A tryptophan on a helix of the target, the LexA repressor DNA-binding domain-containing protein from Lederbergia galactosidilytica, is the most distinctive residue of this site. Beside it lie an arginine, a run of acidic side chains and a small hydrophobic patch. The binder is an antibody Fv, numbered sequentially along each chain rather than by an antibody convention. All structures and outcomes here are computed predictions, and none has been tested experimentally.

Target sequence: MNRSNQGAFKTRNLSWRQKEIILAIKEYVEDNGYPPSYRELTNLVGLKSVSTLAGHLDRLKAKGYVSFMPGLPRTLSLNKEINVE

Starting design: VH: DVQLQESGPSLVKPSQTLSLTCSVTGDVSTINYVSWIRKFPGNRLEYMGFVQLKRYTGYNPSLKSRISITRDTSKNQYYLDLNSVTTEDTATYYCANRDGDYWGQGTLVTVSA VL: DIVLTQSPATLSVTPGNSVSLSCRASQSVGNSLHWYQQKSHESPRLLIKYASTRASGIPSRFSGSGSGTDFTLSINSVETEDFGMYFCQQDYTSLSTFGGGTKLEIK

Structure prediction before any mutation:
């Protein structure tokens, strides 16, 4: 068994901050029936700038956790479940 | 700017429940996470847990059977309940925001028979 | 749990001298390591966030460095108002933890 060759899981590990972003999207959609804007999401997770949030979302998209259409409001969607334990 | 302030009893008897409130004032729309931290005699800090967004919580495993953290969004208040206290729960209790740049002033709670 | 070990436990210094405080994590926390000062009868005050970024209003004599497991807080030319407790904190995981603290006291 080559557990040492599980490098993909290392590149897909999420910090708690990135898990918080996913949880905020999930909760917002559950409550409203549509995804948050970037500004709404920035405020929900307590980040100081939309550009910082956008960087996190780019990384989450690259890891396959989210999808969105650049320049179009409210197009965020979640592609994967996360383990919040 | 945001202000946090703890309130509650300063003296609690062993086996009772310690209940504290954190009140948030100022720009409250930027606060969706509150944690509780306590400082023991001897200057050791312990992160107790948090409530985040509407319903997500996380608790220190050493406290998990005794602790509950909740929020009331309409009042901008956050609550700590710690059950079955002993004298070892004597500490100064703080609430703080996600990034740790806003803390309450702290409230000393003494657990004594 | 991620254990943060701070050393030394106590550091005696004459004002004007420089000091360094150590924080070591039991596993990597990336740059999610923050430093606090706590003076007697006060709440903790955020000094350094994300290993090396000074919080708003923090004097330039405070600086932080490190990543992963080894972190340092440096105070250049200690002033009398700097005496007190210093804590590191990680928030890489949902359960945040604090180090045991370093007491900075006058020599």

Residues labelled heavy-chain or light-chain belong to the antibody, and the rest belong to the target. At the start, heavy-chain F50 and light-chain Y92 and S94 gather around the target's W16. CDR-H2 lies along the helix from E20 to D31, while CDR-H3 forms salt bridges with R17, E20 and K48. Each mutant is compared with the template, the best design up to that point.

The first mutant combines heavy-chain R55Y and Y56F in CDR-H2. The arginine lies against E27 and forms salt bridges with E27, E30 and D31, and the tyrosine rests on L23 and E27. Predicted affinity is far lower, and the template stays. The mutant cannot be placed on the target with confidence, so its contacts are unknown. Removing a positive charge from an acidic cluster is a likely cause, although the loss of the hydroxyl at heavy-chain 56 may contribute.

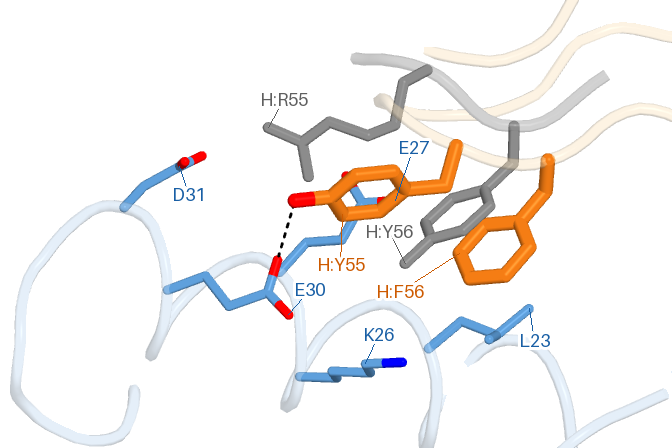
Heavy-chain R55Y and Y56F near target L23, K26, E27, E30 and D31, with old side chains in gray, new ones in orange and target residues in blue. Throughout, dashed lines are the polar contacts of just the one model drawn; the text follows the consensus of the predictions, so the two can differ.

Light-chain S96F replaces a CDR-L3 serine that has no lasting contact with the target. This is expected to help, and the mutant becomes the template. The new phenyl ring packs against W16, and heavy-chain R55 gains a backbone hydrogen bond to E27. The ring probably fills space beside the indole that serine is too short to reach, burying more nonpolar surface.

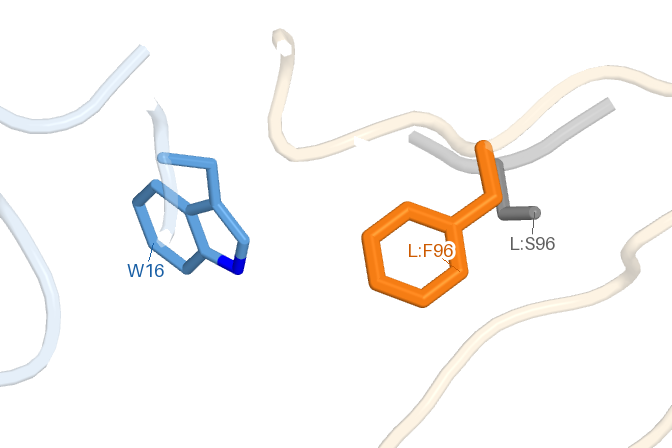
Light-chain S96F beside target W16.

In CDR-L2, light-chain Y50W enlarges a tyrosine that only grazes R17. The mutant has lower predicted affinity and is set aside. The tryptophan makes no consistent contact with the target. Even the slight touch on R17 is gone, but the contacts offer little further explanation.

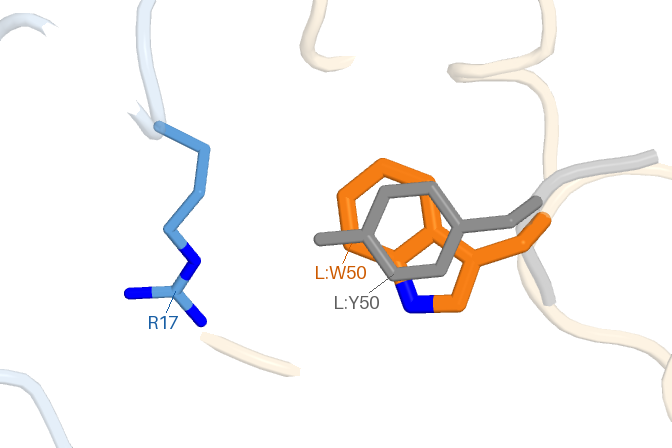
Light-chain Y50W near target R17.

Heavy-chain N32Q comes together with light-chain S32E. The CDR-H1 asparagine hydrogen-bonds to the backbone of N43 and packs on L44, while the CDR-L1 serine has no regular partner. The pair is expected to hurt, so neither is kept. Glutamine stays against L44 but loses the hydrogen bond, and the glutamate only brushes S15. Nearby, heavy-chain Y33 gains hydrogen bonds to W16 and E20 and packs on E20, as heavy-chain Q52 loses its bond to E20. An amide one carbon longer may be poorly placed for the N43 backbone, though the two substitutions cannot be judged separately.

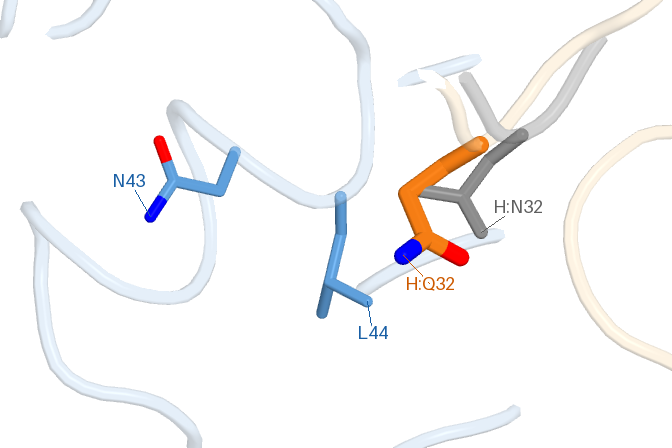
Heavy-chain N32Q with target N43 and L44.

Another mutant pairs heavy-chain R55D with heavy-chain D101E. The arginine engages E27, E30 and D31, and the CDR-H3 aspartate forms a salt bridge with K48. Predicted affinity falls sharply, leaving the template unchanged. No reliable binding arrangement emerges. Aspartate would face like charges across the acidic cluster, which seems more disruptive than lengthening the acid opposite K48. Both mutants lacking heavy-chain R55 fare very badly, which points to that arginine, although each carries a second substitution.

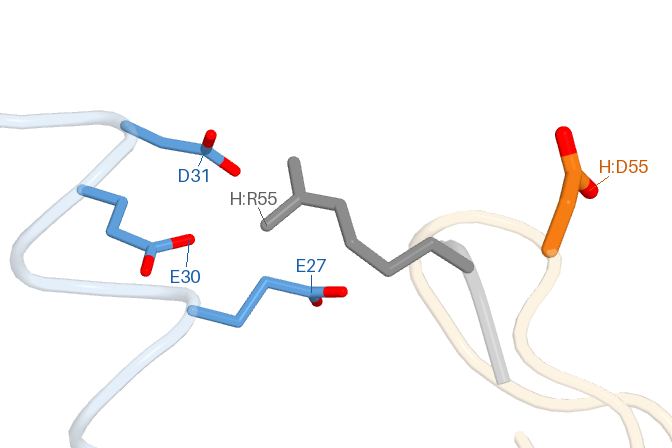
Heavy-chain R55D, laid onto the earlier design's pose, with target E27, E30 and D31.

Heavy-chain R98K exchanges one basic residue for another in CDR-H3. The arginine forms a salt bridge with E20 and lies against R17, despite their like charges. The substitution is expected to hurt greatly and is dropped. The lysine mutant has no trustworthy placement on the target, so positive charge alone appears insufficient. Arginine's flat guanidinium group can donate several hydrogen bonds to a carboxylate and stack against another arginine, and lysine probably cannot fill both roles.

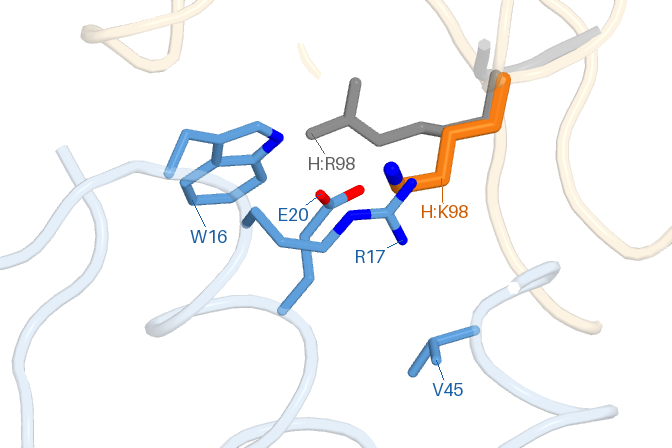
Heavy-chain R98K, laid onto the earlier design's pose, among target W16, R17, E20 and V45.

Heavy-chain V28S and D99E are tried together. The CDR-H1 valine makes no steady contact, and the CDR-H3 aspartate forms a salt bridge with R17. Predicted affinity is higher, and both pass into the template. The serine also stays clear of the target, the glutamate keeps the bridge to R17, and heavy-chain R98 now packs on E20. The longer acid might let CDR-H3 settle differently, or the serine might act through its own loop. The contacts do not show which matters.

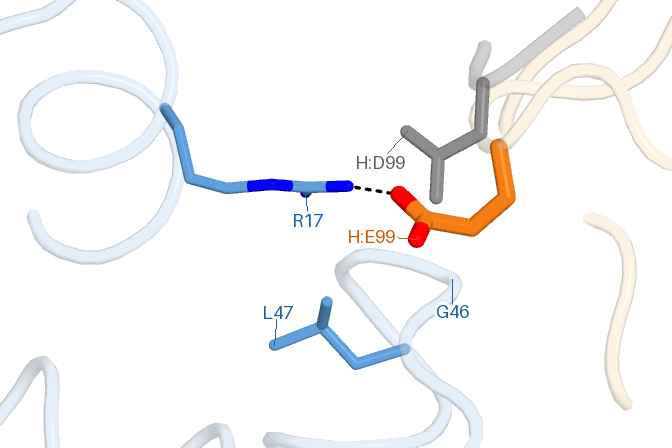
Heavy-chain D99E with target R17, G46 and L47.

Light-chain Y92W and S94R put larger side chains into CDR-L3. The tyrosine rests on S15 and makes a backbone-to-backbone hydrogen bond with W16, and the serine sits against W16. Here predicted affinity is much lower, and the template stands. The tryptophan keeps the tyrosine's contacts and extends to N13 and L14, while the arginine still touches W16. Heavy-chain Y33 takes over the E20 hydrogen bond from heavy-chain Q52, and heavy-chain Y102 meets K48. These contacts do not explain so large a loss. Crowding or an unpaired charge near W16 is possible, but neither substitution is isolated.

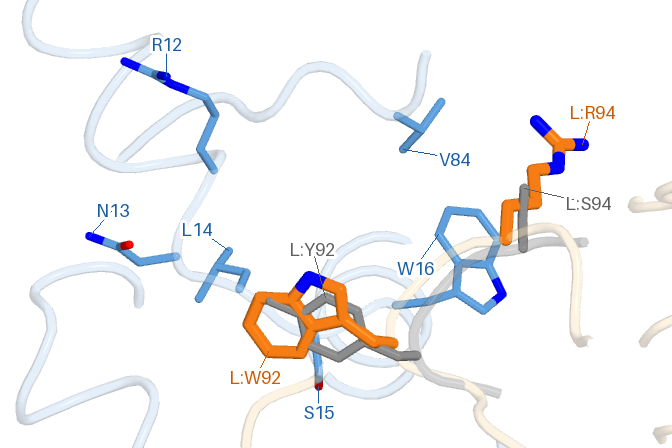
Light-chain Y92W and S94R with target R12, N13, L14, S15, W16 and V84.

Heavy-chain Q52F replaces a CDR-H2 glutamine that packs on E20 and hydrogen-bonds to it. The change is expected to help and is carried forward. Phenylalanine gives up the hydrogen bond but stays against E20 and reaches V45. Heavy-chain Y33 gains a hydrogen bond to W16 and packing on E20, and heavy-chain L53 adds contact with E27. Covering the valine and the nonpolar stem of the glutamate seems to be worth more than the polar interaction it replaces.

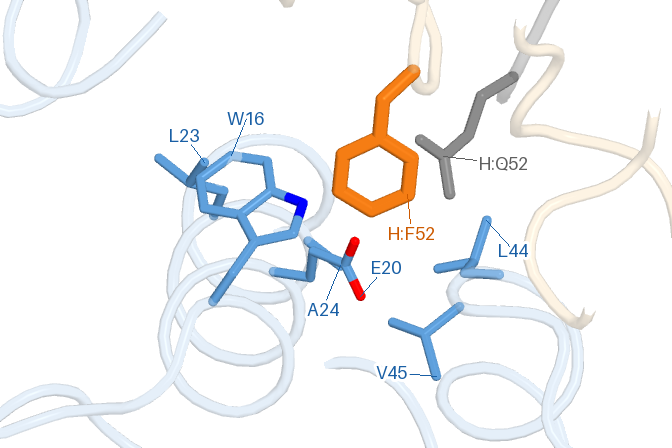
Heavy-chain Q52F among target W16, E20, L23, A24, L44 and V45.

Heavy-chain Y33L changes a CDR-H1 tyrosine that, in this template, packs against and hydrogen-bonds to both W16 and E20. Predicted affinity drops, so the tyrosine stays. Leucine scarcely reaches either residue. CDR-H2 contacts also shift: heavy-chain F52 picks up L23, but heavy-chain L53 leaves L44, and heavy-chain R55 loses its packing and backbone hydrogen bond with E27. A shorter side chain with no hydroxyl probably cannot span W16 and E20.

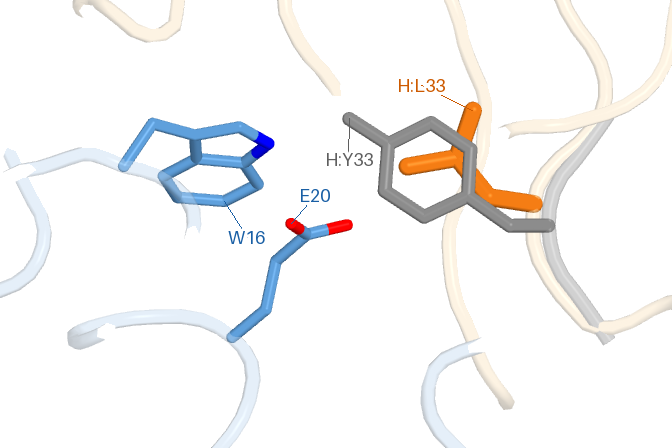
Heavy-chain Y33L with target W16 and E20.

Light-chain Y50V and F96I swap aromatic rings for branched aliphatic side chains. The tyrosine lightly touches R17, and the phenylalanine packs on W16. Together they are expected to hurt, and both are discarded. Neither new residue holds a contact with the target. Lost packing on W16 is the more obvious explanation, but light-chain 50 may share the responsibility, since the earlier substitution there also lowers predicted affinity.

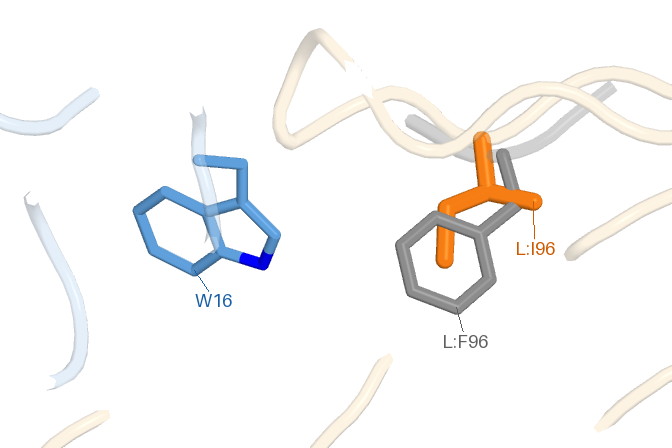
Light-chain F96I beside target W16.

Heavy-chain Y33D puts an acid in place of the tyrosine that bonds to and packs on W16 and E20. The result is lower predicted affinity, and the template is retained. Aspartate loses those interactions and brings a negative charge close to E20, while heavy-chain E99 picks up contact with G46. Repulsion may add to the cost, but uncharged leucine also does worse than tyrosine, so the common cause is probably the missing ring and hydroxyl.

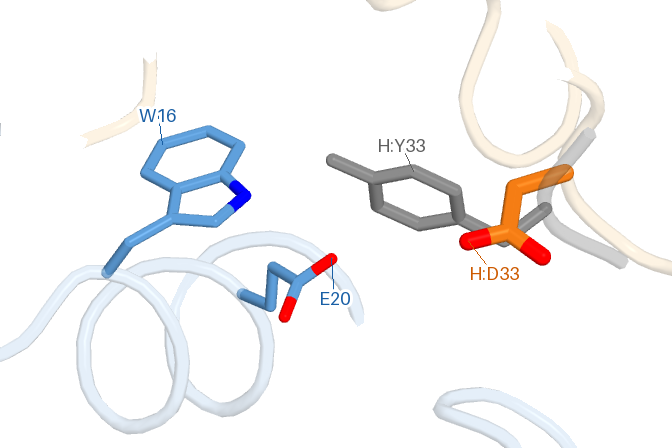
Heavy-chain Y33D with target W16 and E20.

Light-chain F96Q alters only the phenylalanine lying against W16. This is expected to hurt and is not adopted. Glutamine makes no stable contact with the target. Serine, isoleucine and glutamine all fail to engage W16 from this position, which suggests that it needs the reach and flat face of an aromatic ring.

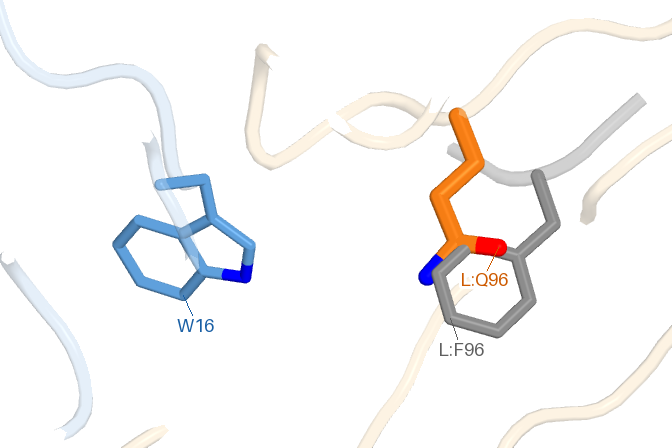
Light-chain F96Q beside target W16.

Heavy-chain T30D and light-chain T93I change two peripheral threonines. The first, in CDR-H1, skims N43 and G46, and the second, in CDR-L3, skims W16. Predicted affinity is lower for the pair, so both threonines remain. The aspartate only brushes N43, and the isoleucine still makes marginal contact with W16. Such small differences in contact do not account for the result.

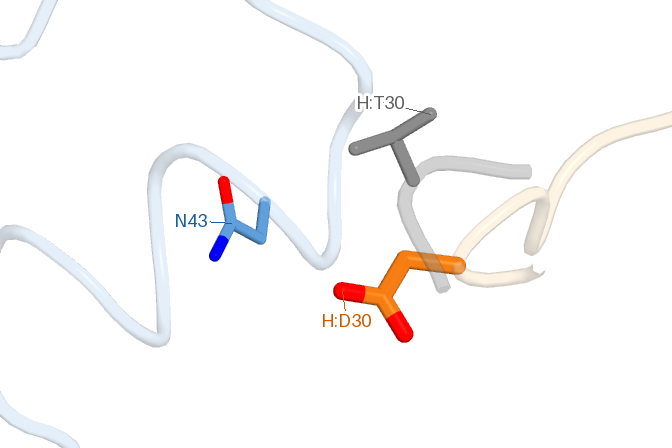
Heavy-chain T30D near target N43.

Heavy-chain E99D restores the original aspartate, and light-chain S32H accompanies it. The glutamate forms a salt bridge with R17, while the serine has no consistent contact. With both substitutions predicted affinity rises, and the mutant becomes the template. Aspartate keeps the bridge, and histidine now packs on S15. That added contact is a plausible source of the gain, though it is not tested alone. Both acids at heavy-chain 99 appear in improved mutants, so neither is shown to be superior.

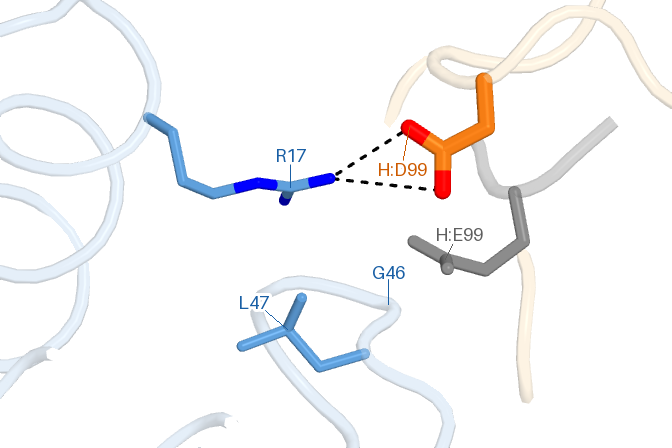
Heavy-chain E99D with target R17, G46 and L47.

This mutant is the best design overall. It differs from the start by heavy-chain V28S and Q52F and light-chain S32H and S96F. Its predicted affinity is far higher than the starting design's, and its interface is modelled with confidence.

Final design: VH: DVQLQESGPSLVKPSQTLSLTCSVTGDSSTINYVSWIRKFPGNRLEYMGFVFLKRYTGYNPSLKSRISITRDTSKNQYYLDLNSVTTEDTATYYCANRDGDYWGQGTLVTVSA VL: DIVLTQSPATLSVTPGNSVSLSCRASQSVGNHLHWYQQKSHESPRLLIKYASTRASGIPSRFSGSGSGTDFTLSINSVETEDFGMYFCQQDYTSLFTFGGGTKLEIK

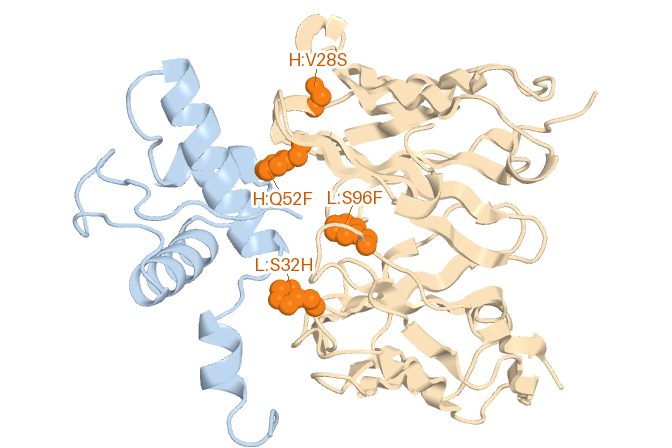
The whole final complex, with the target in pale blue, the binder in pale orange and the side chains that differ from the start as orange spheres.

For this target, the predictions favor aromatic packing around W16 and E20, flanked by matched charges. Light-chain 96 does best as phenylalanine, joining heavy-chain F50 and light-chain Y92 and S94 around W16. Heavy-chain 33 does best as tyrosine, which offers both a ring and a hydroxyl, and heavy-chain 52 prefers phenylalanine to glutamine over E20 and V45. Histidine at light-chain 32 is a reasonable partner for S15, although its individual contribution is uncertain.

Among the charged positions, the predictions favor arginine at heavy-chain 98 for E20 and at heavy-chain 55 for E27, E30 and D31. Either acid at heavy-chain 99 pairs with R17. Heavy-chain K54 and D101 keep their bridges to D31 and K48, and heavy-chain L53 and Y56 cover the patch around L23, A24 and L44, though none of these is tested alone. The changes to avoid are lysine at heavy-chain 98, acids facing the target's acids, and loss of the rings at heavy-chain 33 and light-chain 96. Extra bulk is not favored for its own sake, as tryptophan at light-chain 50 and the combination of light-chain Y92W and S94R both lower predicted affinity.